Engineer: The target is a CheR-type methyltransferase domain-containing protein from Carboxylicivirga, possibly a single domain of it: MAPCMLKLTLFTINIIKMAVSFNISELRALAQQLSSDLKMPFEYMTHSFFKRRMNLFLDKNGIRKVEQLHQLLQDKNEADEFCRFFSIATTELFRDPSFWRQLRKILNEKYSTSNINIWLPDGASGEELYSLLILLDEIKLLSKVNVWVNHWSSKAIDNLQNGHLQMRKHDVNAYNYKRFEGVKSIDSYFTELENEVHLNTALMHQVHFTQGGVKQKPTVKCDIVILRNSLIYYTKDYHEEVKNEIDKALLPGGYVCFGVKEQLAAPYQNRFEIIDTKEKIYSKFSFLKGE

The starting minibinder has 84 residues: GEIERLLLRIARSFERAGLDGEFLVSVVLEIAQHLARKAPGASDEEFARRFRDAVQDELMPDEAEAIKDLTVEDIALLRRFVEQ

Folding the sequences together gives this model.
């Protein structure tokens, strides 16, 4: 009891100090300014995510005043690194393997003889891109599919182009690949040299990269859009914007895929049908009445 | 007192979910303070509705889930604390 009571007192003092030290309006104003300066949607990030990432960035860089941050970000390379740092990262190869089995089924049943475009509006740390390319290779569609990938950071795009796998989670990735029912060995797709792991870049000859986000759509219409485990970091106003931009990019009859904790922003039933409620896959209607 | 026990309970709810309790309690208080400034005349029930909506929009899904069971009375206590 005594250690519990002491910990409670110190905890309460810390919480009161933190509440007094921070002003949510100041952080929102900073996020809005950074959105304008860097063209990344900081202002739509959830407050908990933005505050945590900002605190980490400031601490890692020894920054104690907002003026020091703004001065640092005048350098183009530092601004790019800042955008990379705030980008959503850290997932798994074949995350939620049942989704990838369902995507394989859709590709085989509807697109097995078609040249198609697939768009990843958020390339993140590459795991979704690499999983997609492995899937396409295993079903013999790699040469028929163009993949379009966006990222806010040019450095991150370089890493994606080189197939760099930022996190070595061999056990988790191997387990997911097995549950995806892959037909090879997950390790056969990667080369480890020293301390770096890279996807075989022969898989990437039809991958196209763009710096930016959902507003920097591919120059072609897309059959499938995959935006998984990204929207959970953003407010509902951004989810609505994303829905509108995906609708513009997606062909009639095309699919949009979200993570299992995500959903297409409501209302959507006048344009989209949910195809798989568990895996969060939606289809855009094949025709529009009333033209 | 009563507020300190509430704040600890909230932090513990976050920690049971594998989340940073101290940090997230500070975020919860910031949300409550922001709402108190925007709607100073709201009833406790109206405030609680706005608080729950804000939590769903300003926290990550796992974070919001960890505190979904806060009562109107709990939220009113947070309100009174941030209004001091």

What does the site look like?

Analyst: It is mostly helical. The target offers a hydrophobic stretch including Phe11, Ile15 and Met18, a polar, positively charged patch of Arg28, His47, Ser48, Lys51 and Arg52, and a surface around Ile232 and Tyr233. All structures and outcomes here come from computed predictions, not measurements.

Engineer: Does binding get worse or better with p.Glu30Arg in the binder?

Analyst: Far worse, the prediction says. Glu30, on binder helix 2, hydrogen-bonds to target His47 and forms a salt bridge with target Lys51. With arginine, the binder has no reliable placement, plausibly because one positive charge now faces another.

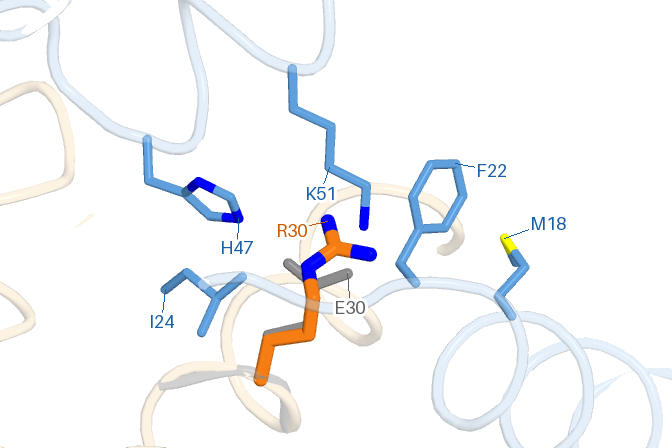
The p.Glu30Arg variant is overlaid on the parent's pose, with the old side chain gray, the new one orange, and target residues including His47 and Lys51 blue. Dashes in these pictures mark polar contacts in a single prediction; the text goes by what most predictions agree on, which may be fewer bonds.

Engineer: How would you describe the impact of p.Phe81Asn?

Analyst: Negligible, as modelled. Phe81, on binder helix 5, rests against target Ile16, while asparagine makes no lasting contact. That hydrophobic touch appears dispensable.

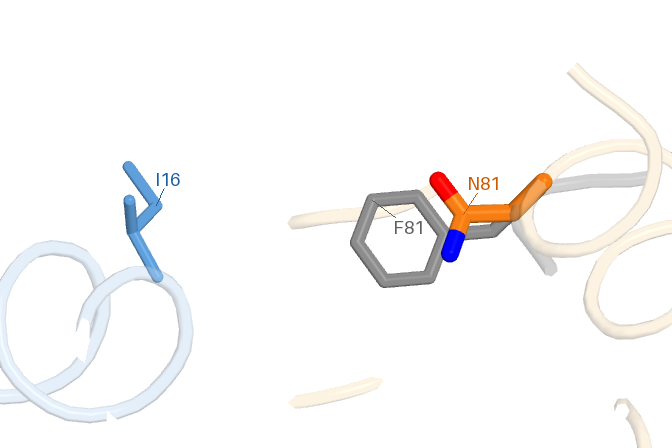
The p.Phe81Asn substitution is shown with target Ile16.

Engineer: Does p.Glu30Val hurt binding?

Analyst: Yes, predicted binding suffers badly, and the complex becomes uncertain. Valine's side chain cannot reproduce glutamate's bonds to target His47 and Lys51. Since valine is neutral, charge repulsion alone cannot explain both results at this position; losing the acid is the likelier common cause.

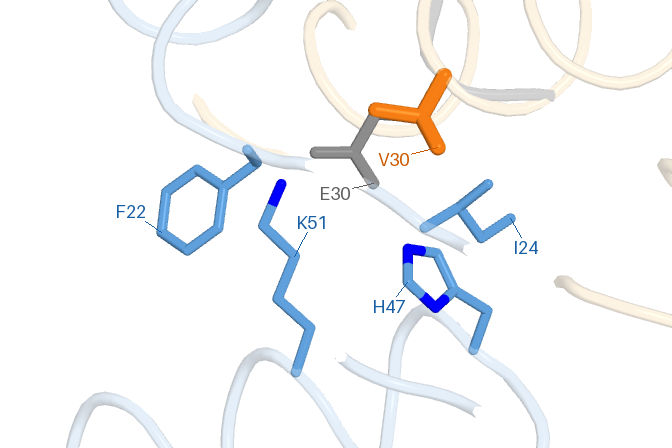
The p.Glu30Val variant is overlaid on the parent's pose near target His47 and Lys51.

Engineer: Is binding worse or better with p.Leu8Val?

Analyst: Neither, by the prediction. Leu8 of binder helix 1 lies against the target's own Leu8 and Phe11. The shorter valine keeps neither contact steadily, so they seem to contribute little.

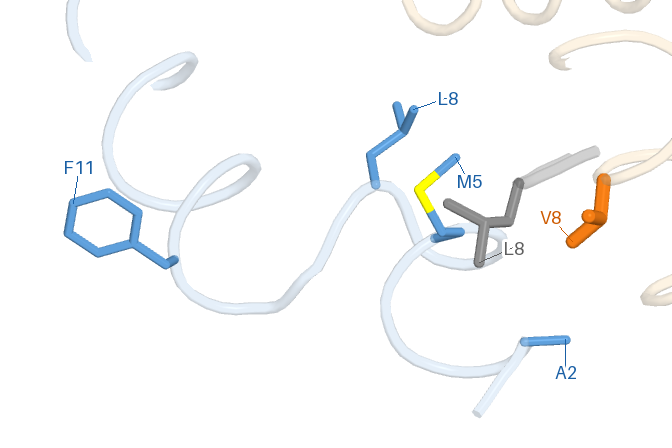
The binder's p.Leu8Val substitution appears with target Leu8 and Phe11.

Engineer: What impact does p.Asp57Gln have?

Analyst: Next to none is expected. On binder helix 3, glutamine retains aspartate's contact with target Thr235 and its hydrogen bond to the backbone of target Lys236. Packing against Lys236 goes, while binder Met60 gains target Phe49. The negative charge here looks optional.

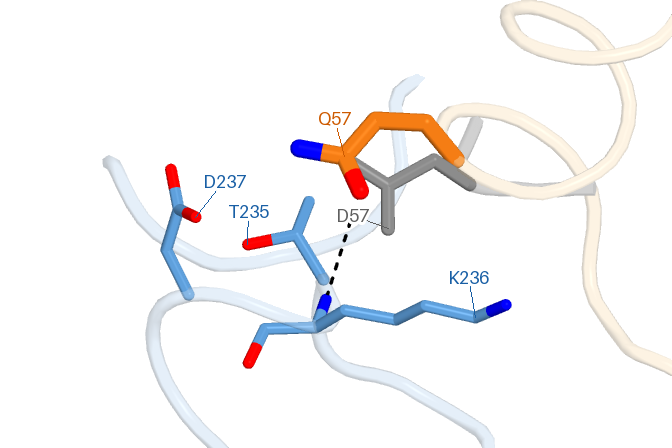
The p.Asp57Gln substitution is shown with target Thr235, Lys236 and Asp237.

Engineer: Does p.Leu59Tyr hurt binding?

Analyst: Yes, modelled binding is weaker. Leu59, in a binder loop, only grazes target Thr46 and Ser48. Tyrosine reaches target Ile24 and His47, hydrogen-bonds to Arg28 and makes a backbone bond with Ser48. Binder Leu29 also gains target Ile15, but binder Glu58 loses a hydrogen bond to the target's His47 backbone. Disturbing that neighbor may cost more than the added contacts repay.

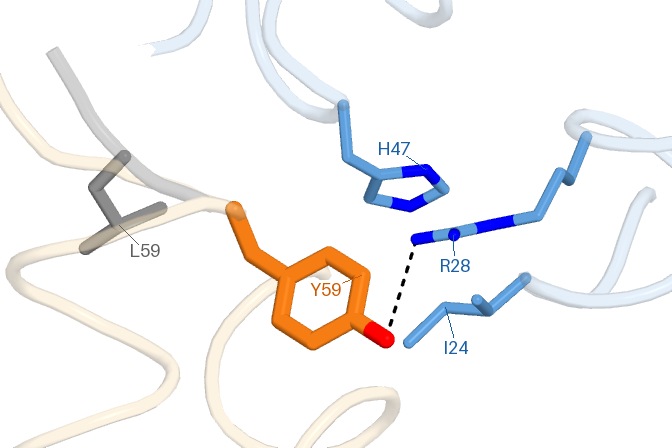
The p.Leu59Tyr substitution appears with target Ile24, Arg28 and His47, the parent overlaid on the new pose.

Engineer: Does p.Met60Leu make binding worse or better?

Analyst: Better, according to the prediction, and this design becomes the parent sequence. Methionine in this binder loop touches target Ile232 and Tyr233; leucine keeps only Tyr233. The contacts don't explain the gain, though a less flexible side chain may cost less to hold in place.

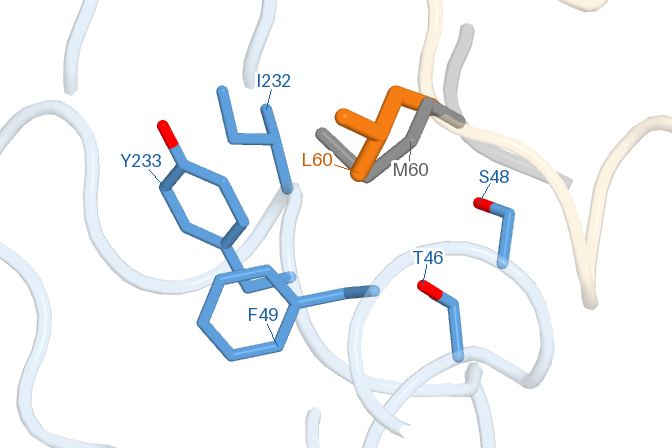
The p.Met60Leu substitution is shown with target Phe49, Ile232 and Tyr233.

Engineer: How would you describe the effect of p.Val25Ile?

Analyst: Negligible, in the computed comparison. Both side chains meet target Ile15 from binder helix 2, and the extra carbon brings no new partner.

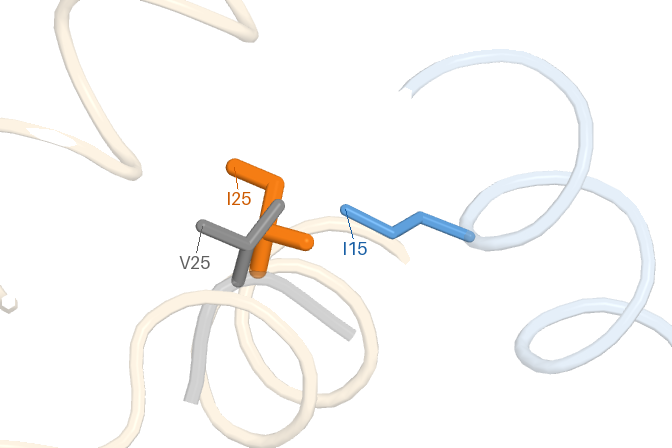
The p.Val25Ile substitution appears beside target Ile15.

Engineer: Does p.Glu30Asp hurt binding?

Analyst: No, it is predicted to help, and it joins p.Met60Leu in the parent sequence. Aspartate preserves the hydrogen bond to target His47 and the salt bridge with Lys51, while its packing shifts from Lys51 to His47. Taken with arginine and valine, this suggests that the site needs an acid and that the shorter one fits more neatly.

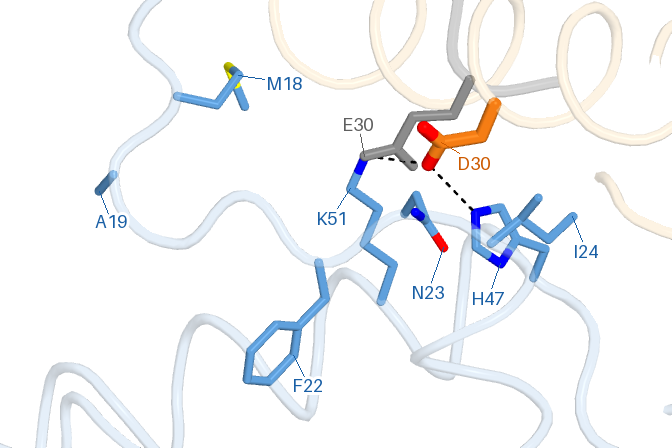
The p.Glu30Asp substitution is shown with target residues including Ile24, His47 and Lys51.

Engineer: Is binding worse or better with p.Val25Ser?

Analyst: Neither, as modelled. Serine still touches target Ile15. Nearby, binder Ser26 gains target Ile15 but loses its hydrogen bond to Lys51, and binder Leu29 picks up target Ile16 and Ala19. With valine, isoleucine and serine faring alike, position 25 seems tolerant.

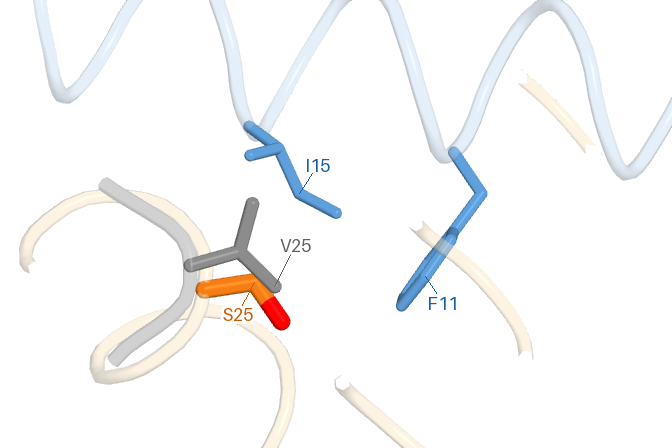
The p.Val25Ser substitution appears with target Phe11 and Ile15.

Engineer: What is the impact of p.Ala54Leu?

Analyst: Positive, by the prediction, so the parent sequence takes it on too. Neither alanine nor leucine at this spot on binder helix 3 keeps a contact with the target, so the interface offers no explanation. Leucine might steady the binder's own fold, but that is conjecture.

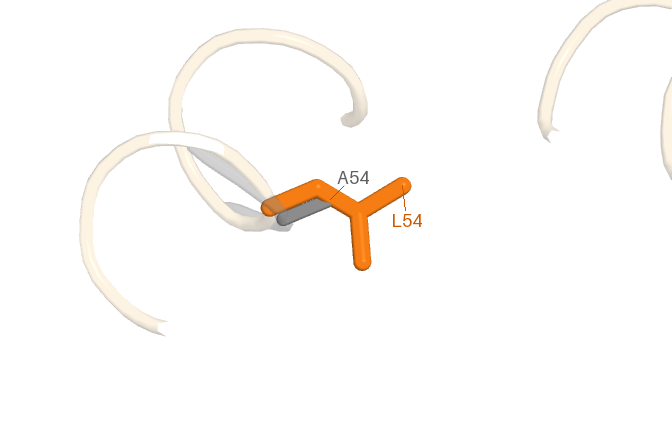
The p.Ala54Leu substitution is shown with no target residue near enough to draw.

Engineer: Does p.Glu63Phe hurt binding?

Analyst: Yes, the expected loss is large. In the parent sequence, Glu63 on helix 4 hydrogen-bonds to target Ser48 and forms a salt bridge with Arg52. With phenylalanine, no dependable bound arrangement emerges, probably because a bulky nonpolar ring can replace neither bond.

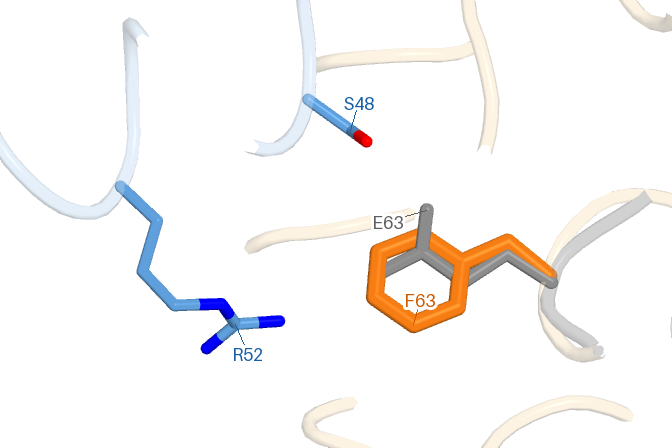
The p.Glu63Phe variant is overlaid on the parent's pose beside target Ser48 and Arg52.

Engineer: Does binding get worse or better with p.Glu22Phe?

Analyst: Neither, in the prediction. Glu22 on binder helix 2 leans against target Met18 in the parent sequence. Phenylalanine meets target Asn14 and Ile15 instead, while binder Leu7 loses Ile15. The exchange may simply even out.

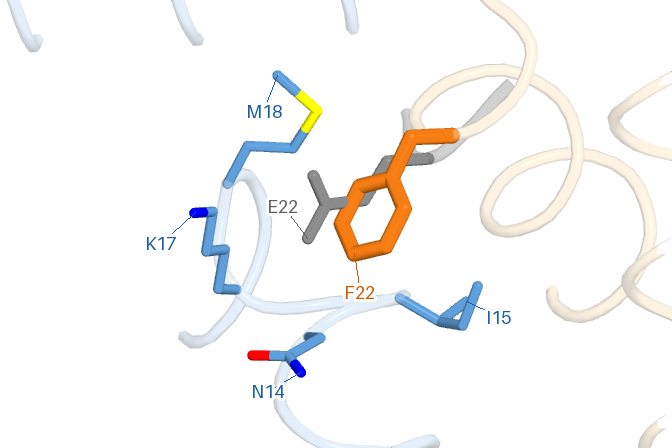
The p.Glu22Phe substitution appears with target Asn14, Ile15 and Met18.

Engineer: How would you describe the impact of p.Glu58Tyr?

Analyst: Negative, as computed. Glu58 on binder helix 3 forms a salt bridge with target Arg28. Tyrosine keeps the backbone-to-backbone bonds with target His47 and Ser48 and rests against Ile24 and His47, but loses that bridge and a further hydrogen bond to the His47 backbone. Elsewhere, binder Glu22 gains target Phe11 and binder Glu4 loses target Leu8. Added packing apparently cannot replace the carboxylate.

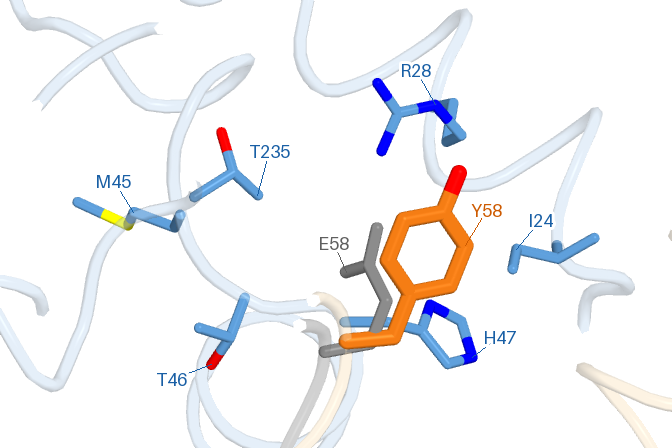
The p.Glu58Tyr substitution is shown with target Ile24, Arg28 and His47.

Engineer: Which design ranks highest overall?

Analyst: The one carrying p.Glu30Asp + p.Ala54Leu + p.Met60Leu. Its predicted binding is far better than the start's, and its interface is modelled with confidence. Its sequence is: GEIERLLLRIARSFERAGLDGEFLVSVVLDIAQHLARKAPGASDEEFARRFRDLVQDELLPDEAEAIKDLTVEDIALLRRFVEQ

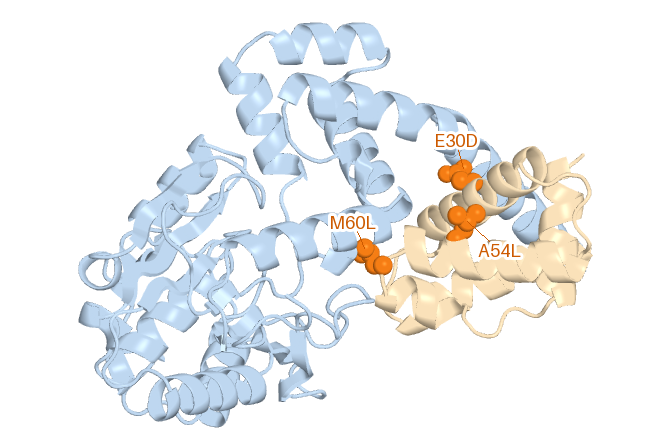
The whole final complex shows the target in pale blue and the binder in pale orange, with the side chains of p.Glu30Asp + p.Ala54Leu + p.Met60Leu as orange spheres.

Engineer: What does this target want from a binder?

Analyst: The predictions favor acids facing its positive patch: binder Asp30 at target His47 and Lys51, binder Glu58 at target Arg28, and binder Glu63 at target Ser48 and Arg52. They also favor leucine at binder position 60, against target Tyr233, and at 54, away from direct contact. Binder positions 8, 22, 25, 57 and 81 tolerate the substitutions tried. The choices to avoid are arginine or valine at 30, aromatic rings in place of the acids at 58 and 63, and tyrosine at 59, even though it touches more of the target.